# Designing a nanobody against a DUF1508 domain-containing protein

The target is a DUF1508 domain-containing protein from Alphaproteobacteria.

Target sequence: MKRETANRLCPRLGGMLEVIIERWTNPDGSTDYMWSVWQSGNRIQMSGTYPTSDAAEADAFEFCTETLNGTPDRVSRL

Starting nanobody, numbered sequentially along the chain: QVQLVESGGGLVQAGGSLRLSCAASRRTSSRGSMAWFRQAPGKEREFVAKIYFAGGYTTYGDSVKGRFTISRDKGKNTVYLQMDSLKPEDTAVYYCAAPYMAIGGNNFDMEYYWGQGTQVTVSS

Folding the sequences together gives this model.
Amino acid sequence: MKRETANRLCPRLGGMLEVIIERWTNPDGSTDYMWSVWQSGNRIQMSGTYPTSDAAEADAFEFCTETLNGTPDRVSRL
Amino acid sequence: QVQLVESGGGLVQAGGSLRLSCAASRRTSSRGSMAWFRQAPGKEREFVAKIYFAGGYTTYGDSVKGRFTISRDKGKNTVYLQMDSLKPEDTAVYYCAAPYMAIGGNNFDMEYYWGQGTQVTVSS
């Protein structure tokens, strides 16, 4: 099985990888956090919710590493 | 367009237990969250418990902490509320809710899908 070699090549072809961490206010006044992953201006994945921005960021990095075989080039908090 | 259906409510003696279920009519995000709220007659709706799907994080209202446990069936669209050591003060209609991002916003507008509620009555 040779998936490791192919996976390493795919992320380099996709352009800049960006993570955006967003803070959301729910109707009951509580706060949740979400991440989204963008590549070359296109959103390729949007998360569910997390109780803190650190939890959201950690899962976003895990998604990038495991699914996209890469690390974010930029992380923004909104 | 997700419909949430609560079940498992009923009449129970103080000190007893009940398990509520909240089933989603369609697949929700595997990374979403779901919460339980309750409302007793003449009172404001009160937060009970919330579970975050991606990390398994849970939070509880102070009045139920240590007595109620929220969980979900991994990979399914169902969330549970195990209610132990029930008190008459727990009598209420219990609602499940799932947040979603409202249409037309790239801002911070979250809305809830709400279930119709299930009655829990705890007799003394």

All structures and effects described here come from comparing computed models of the complex, and none has been measured.

## The binder's CDR1 and CDR3 loops

The first mutant changes the binder's Tyr112 to Arg, in CDR3. The starting design, which serves as the reference, has no reliable placement on the target, so the tyrosine has no known partners. Predicted affinity is lower with the arginine. The mutant cannot be placed reliably either, which leaves no contacts to explain the drop.

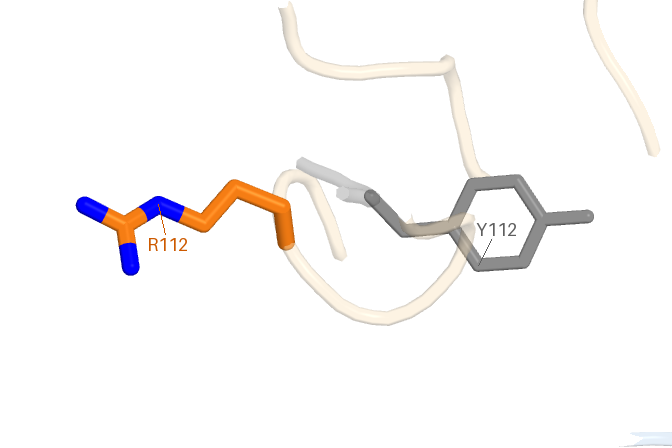
Tyr112 to Arg, with no target residue near enough to draw; close-ups show the old side chain in gray, the new one in orange and target residues in blue. Only one of the repeated predictions is pictured each time, with dashes for its possible hydrogen bonds; a bond that most other predictions lack is treated as absent in the text.

The next mutant combines Ser33 to Gly in CDR1 with Phe108 to Asn and Met110 to Glu in CDR3. Again, the old residues have no assignable contacts. Together the swaps lower predicted affinity. The binding mode remains uncertain, and the loss cannot be traced to any one of them.

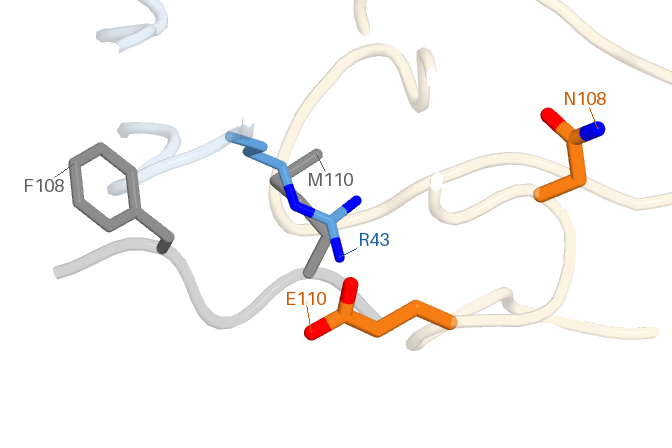
Met110 to Glu and Phe108 to Asn, shown with target Arg43.

Phe108 to Asn is then paired with Gly32 to Tyr in CDR1 and Asp109 to Ala in CDR3, still on the unplaced starting design. Predicted affinity is much higher, and this mutant becomes the reference, carrying all three swaps forward.

A defined pose now appears. The binder's Tyr32 packs against target Met34 and Gly48, while Ala109 only grazes target Trp24 and Thr25. Asn108 lies against Trp24, hydrogen bonds to the backbone of target Arg23 and makes a main-chain hydrogen bond with Thr25, suggesting that CDR3 pairs with the edge of this target strand. Asn108 was also in the preceding mutant, so it does not ensure this pose. The added aromatic surface at 32 and the removal of a charge at 109 may both help, but their shares are unknown.

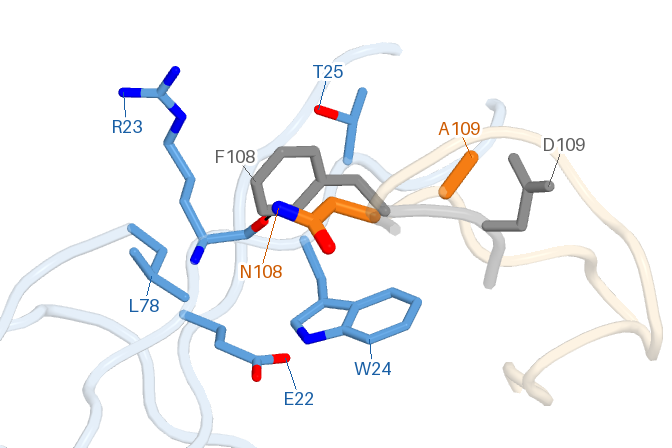
Phe108 to Asn and Asp109 to Ala, with target Glu22, Arg23, Trp24, Thr25 and Leu78.

## Around the target's Asn26 to Asp28 turn

In the new reference, the binder's Tyr112 rests against target Asn26, Pro27 and Asp28 and hydrogen bonds to Asp28. Changing Tyr112 to Ile gives a much lower predicted affinity, and the model no longer settles on a pose. Isoleucine is hydrophobic, but it has neither a flat ring to lay against the turn nor a hydroxyl to offer the aspartate, and both probably matter.

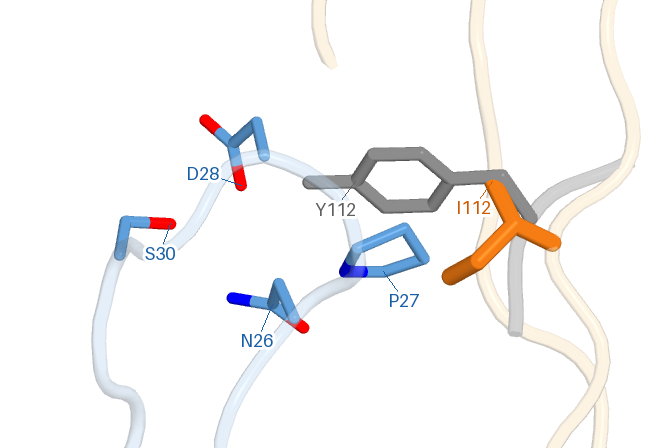
Tyr112 to Ile, overlaid on the reference pose with target Asn26, Pro27, Asp28 and Ser30.

Tyr112 to Trp puts a different aromatic ring against the same three target residues. Predicted affinity comes out lower, although the drop is smaller than with isoleucine. The pose is again uncertain. Tryptophan is bulkier and carries its hydrogen bond donor in a different place, so it may be unable to cover the turn and reach Asp28 at once.

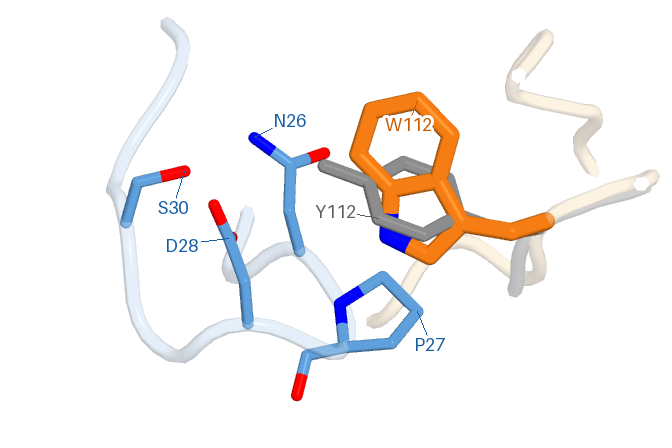
Tyr112 to Trp, with target Asn26, Pro27, Asp28 and Ser30.

Elsewhere in CDR3, Ala102 to Tyr replaces a residue that has no consistent contact with the target. This raises predicted affinity, and Tyr102 joins the reference. The tyrosine makes no consistent contact either, but two appear elsewhere: the binder's Ala54 meets target Gly48, and its Met110 meets target Asn26. The ring may influence how CDR3 sits, though the contacts offer no direct explanation.

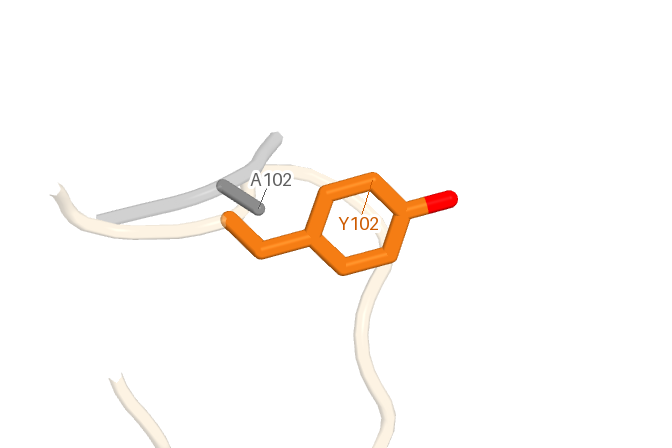
Ala102 to Tyr, with no target residue close enough to be drawn.

## The target's strands and the Gly48 to Pro51 loop

One mutant alters all three CDRs, with Tyr32 to Trp, Lys50 to Val and Asn108 to Ser. In the reference, the binder's Tyr32 touches target Met34, Gly48 and Thr49, with a backbone hydrogen bond to Thr49. Its Lys50 forms a salt bridge with target Asp32, and Asn108 holds the Arg23 to Thr25 strand.

The combination has a much lower predicted affinity and no dependable pose. Valine cannot make the salt bridge, serine may be too short to reach the Arg23 backbone, and tryptophan may crowd the space by Gly48. Any of these could account for the loss.

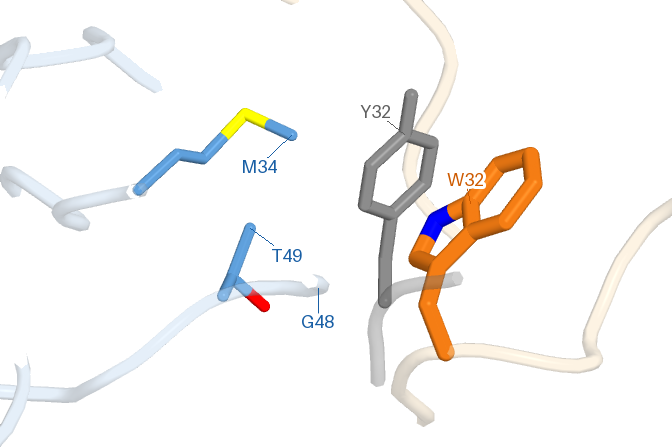
Tyr32 to Trp, overlaid on the reference pose with target Met34, Gly48 and Thr49.

Pro99 to Val changes a residue near the start of CDR3 that only brushes target Asn26. Predicted affinity falls. Valine brushes Asn26 just as lightly, and the differences lie elsewhere. The binder's Thr59, Ile103 and Met110 gain packing against target Pro51, Met46 and Thr49, respectively. However, Tyr32 loses its packing and hydrogen bond with Thr49, and Asn108 loses its bond to Arg23. Proline restricts the backbone, so it probably helps hold the loops in register, and the new packing does not seem to repay the lost bonds.

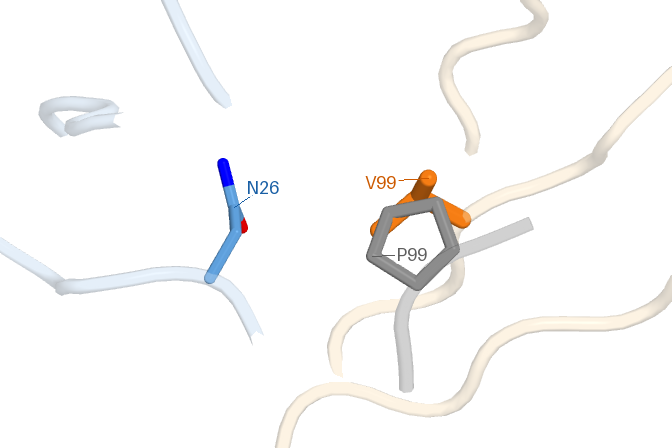
Pro99 to Val, beside target Asn26.

## CDR2 and the target's loop and helix

Lys50 to Leu, Tyr52 to Ala and Tyr57 to Ser all fall in CDR2. Alongside the Lys50 salt bridge, the binder's Tyr52 hydrogen bonds to target Asp32 and packs against Asp32, Thr49, Tyr50 and Pro51. Its Tyr57 covers target Tyr50, Pro51 and Ala55.

This mutant is predicted to have much lower affinity, and its position on the target becomes uncertain. The swaps remove both of these polar partners of Asp32 and two rings that flank Pro51. The result suggests that this patch matters as a whole, without showing which part matters most.

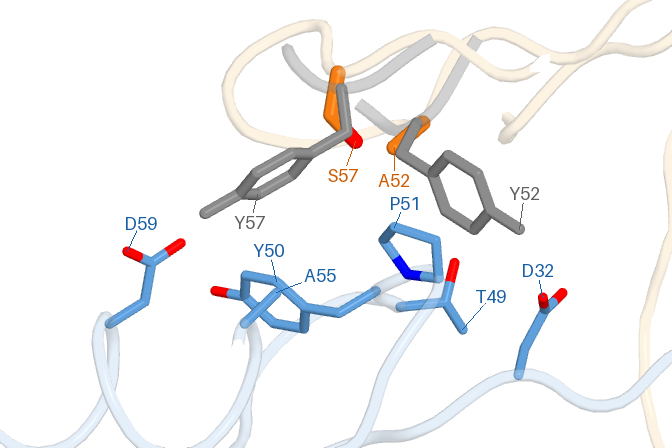
Tyr52 to Ala and Tyr57 to Ser, overlaid on the reference pose with target Asp32, Thr49, Tyr50, Pro51, Ala55 and Asp59.

In the same loop, Gly55 to Lys adds a long, positive side chain where the glycine makes only slight contact with target Tyr50 and Asp59. Predicted affinity is higher, and the reference now includes Lys55.

The lysine packs along Tyr50 and Asp59 and forms salt bridges with both Asp59 and Glu62. These two acids lie about one turn apart on the target's helix, so a single amino group can sit between them while the lysine's carbon chain rests on the aromatic ring. That fit is the likely source of the gain, which comes even though the binder's Met110 loses its contact with Asn26.

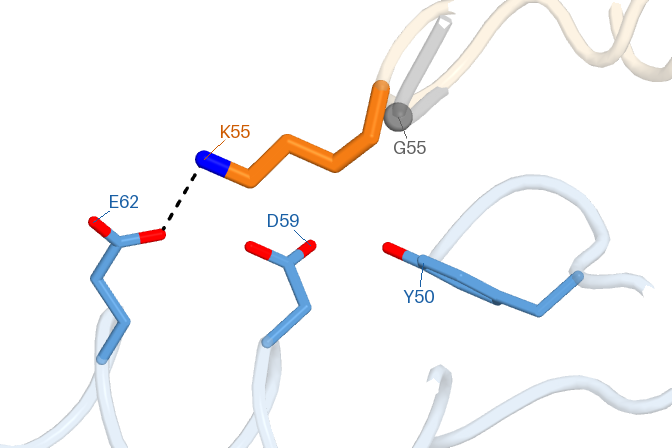
Gly55 to Lys, with target Tyr50, Asp59 and Glu62.

## Side chains facing Asp32, Asp28 and the Arg23 to Thr25 strand

Tyr52 to Phe, Asn108 to Gln and Tyr112 to Phe each replace a residue with a close relative. The two tyrosines hydrogen bond to target Asp32 and Asp28, respectively, and the asparagine to the Arg23 backbone. The result is a much lower predicted affinity, with no trustworthy pose. Both rings survive but lose their hydroxyls, and the amide moves out by one carbon. Similar shape appears insufficient when these polar groups are all removed or displaced together.

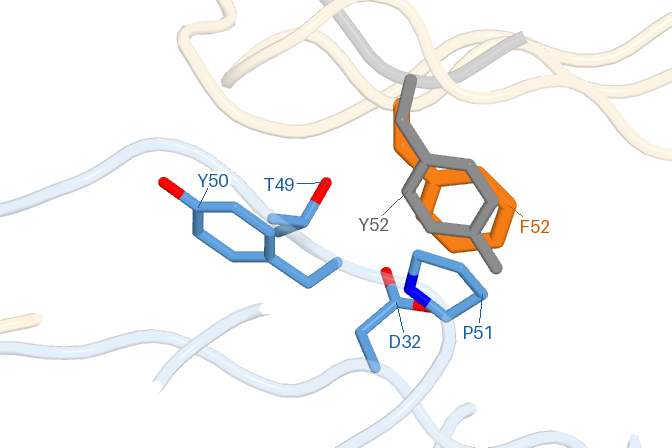
Tyr52 to Phe, with target Asp32, Thr49, Tyr50 and Pro51.

Asn108 to Trp is a single swap at the residue that packs on target Trp24 and bonds to the backbones of Arg23 and Thr25. Predicted affinity drops sharply. The tryptophan still packs on Trp24, but both hydrogen bonds are gone. The binder's Met110 also loses its packing on Trp24 and its own main-chain bond with Thr25. A large ring probably pushes this stretch of CDR3 off the strand, and contact between aromatic rings does not compensate.

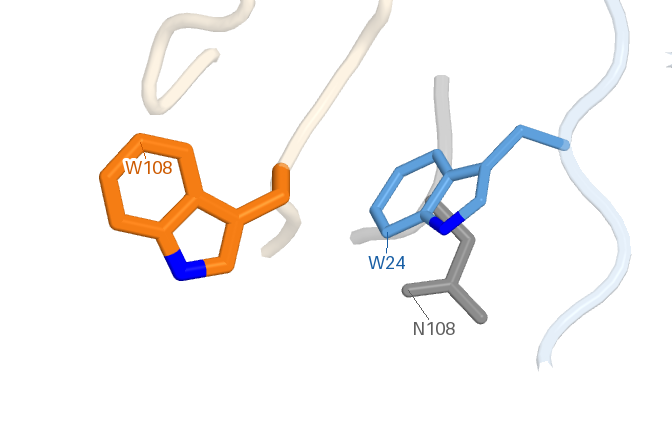
Asn108 to Trp, shown with target Trp24.

Another mutant combines Ala54 to Phe, Asn108 to Gln and Ala109 to Phe. The binder's Ala54 packs on target Tyr50, while Ala109, next to the strand-binding Asn108, lightly touches Trp24 and Thr25. Here too, predicted affinity is much lower.

Phe54 reaches target Gly48 as well as Tyr50, but Phe109 finds no lasting contact. Gln108 keeps only the packing on Trp24, and Met110 loses its main-chain bond with Thr25. As with Trp108, the strand pairing comes apart, although either the longer amide or the neighboring ring could be responsible.

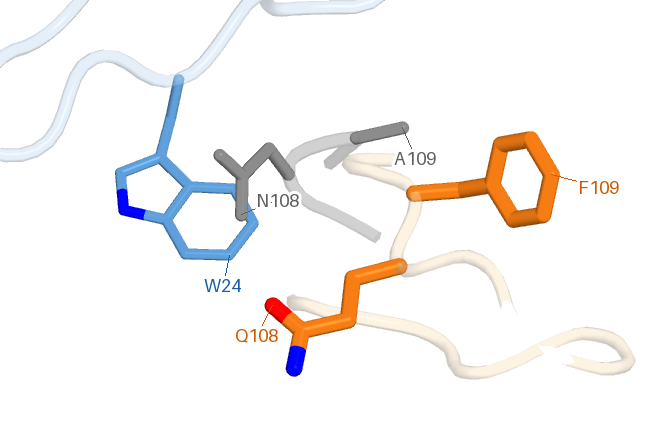
Asn108 to Gln and Ala109 to Phe, shown with target Trp24.

## The binder's tyrosines and their neighbors

Tyr32 to Pro, Tyr52 to Asp and Tyr112 to Trp replace one tyrosine in each CDR. These residues contact, in turn, the target's Met34, Gly48 and Thr49; its Asp32 and Thr49 to Pro51; and its Asn26 to Asp28 turn. Affinity is predicted to be much lower, and no clear pose remains. Proline has no backbone NH to donate and little surface to offer, while Asp52 would put a negative charge beside target Asp32. Trp112 was already unfavorable alone in an earlier reference, so all three may contribute.

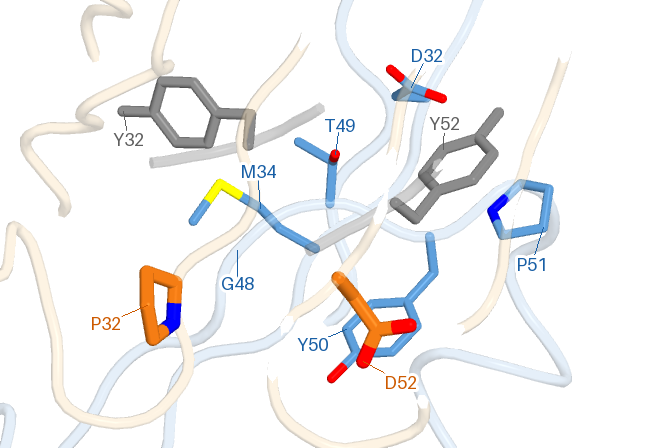
Tyr52 to Asp and Tyr32 to Pro, with target Asp32, Met34, Gly48, Thr49, Tyr50 and Pro51.

Ser33 to Gly is next combined with Tyr57 to Ile and Tyr112 to Phe. The binder's Ser33 grazes target Thr49, Tyr57 spans Tyr50, Pro51 and Ala55, and Tyr112 packs on the turn and bonds to Asp28. Predicted affinity is lower than the reference's.

Gly33 has no regular contact, and Ile57 keeps only Pro51. Phe112 preserves the packing on the turn but cannot make the hydrogen bond. Met110 regains Asn26, yet Asn108 loses its bond to Arg23, and both residues lose their main-chain bonds with Thr25. The binder seems to remain docked with fewer polar anchors, and no single swap can be blamed.

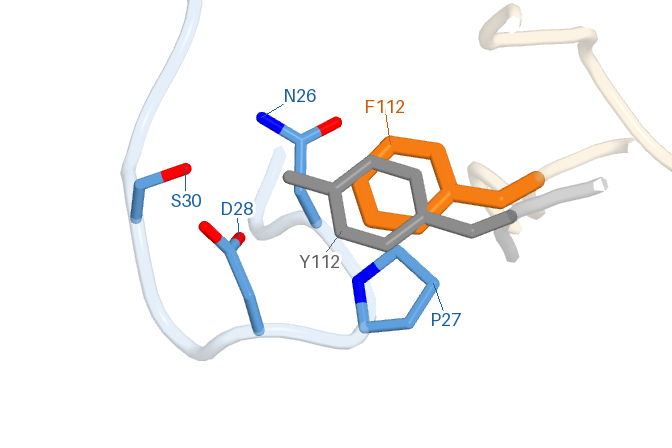
Tyr112 to Phe, with target Asn26, Pro27, Asp28 and Ser30.

Tyr57 to Val, on its own, replaces the ring that lies across target Tyr50, Pro51 and Ala55. Predicted affinity is much lower. Valine makes only a glancing contact with Pro51 and loses the other two, so this site probably needs a side chain with reach and a broad face. The longer isoleucine still packs on Pro51 and its mutant loses less, which fits this reading, although the accompanying swaps blur the comparison.

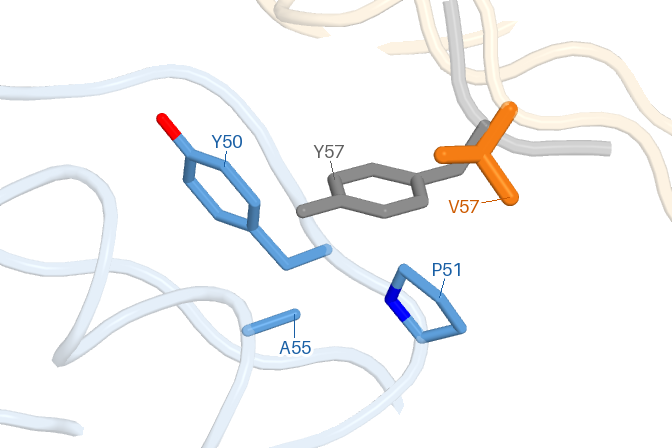
Tyr57 to Val, with target Tyr50, Pro51 and Ala55.

Asn108 to Arg, Met110 to Gln and Tyr112 to Phe together alter the CDR3 segment that follows the target's strand and turn. In the reference, Asn108 and Met110 both pack on Trp24 and pair with the Thr25 backbone, Asn108 also bonds to Arg23, and Tyr112 covers the turn and bonds to Asp28.

The mutant's predicted affinity is much lower, and it cannot be placed with confidence. Arginine is long and charged where a compact amide fits, glutamine is a more polar partner for Trp24, and phenylalanine lacks the hydroxyl. Their separate effects are unresolved.

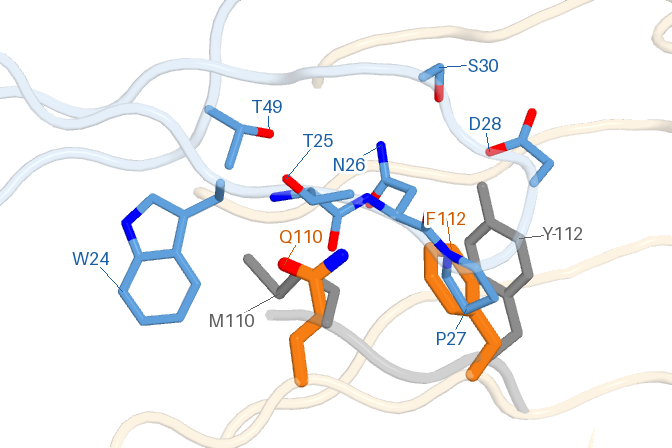
Met110 to Gln and Tyr112 to Phe, overlaid on the reference pose with target Trp24 through Asp28, Ser30 and Thr49.

## What the target wants from a binder

The best design carries Gly32 to Tyr, Gly55 to Lys, Ala102 to Tyr, Phe108 to Asn and Asp109 to Ala. Its predicted affinity is much higher than the starting design's, and its modelled interface is moderately confident.

Final sequence: QVQLVESGGGLVQAGGSLRLSCAASRRTSSRYSMAWFRQAPGKEREFVAKIYFAKGYTTYGDSVKGRFTISRDKGKNTVYLQMDSLKPEDTAVYYCAAPYMYIGGNNNAMEYYWGQGTQVTVSS

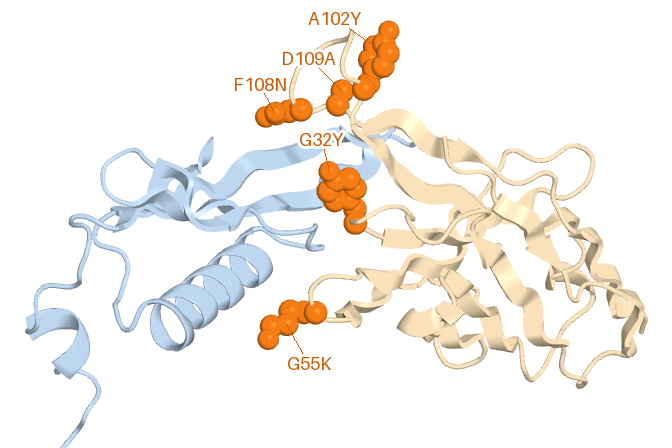
The final complex, with the target in pale blue, the binder in pale orange and side chains that differ from the start as orange spheres.

The predictions favor a CDR3 that pairs with the target's Arg23 to Thr25 strand, using a compact amide at binder position 108 and the main chain at 108 and 110. The binder's Met110 and Met101 provide hydrophobic cover for target Trp24, and Met101 also reaches Met34. Pro99 and Tyr102 are preferred to valine and alanine, apparently for indirect reasons.

Tyrosines suit the target's loops. The clearest cases are binder position 112, which covers the turn and bonds to Asp28, and position 57, which spans Tyr50, Pro51 and Ala55. Tyr32 and Tyr52 also make extensive contacts, but were changed only in combinations. Framework Phe37, which packs on target Asp28, is untested.

The target's acids favor positive partners, with Lys55 between Asp59 and Glu62 and, on less direct evidence, Lys50 at Asp32. The predictions argue against bulky or longer residues at 108, short ones at 57 and replacing the tyrosine at 112. Above all, they disfavor swaps that add packing at the cost of hydrogen bonds to the target's backbone.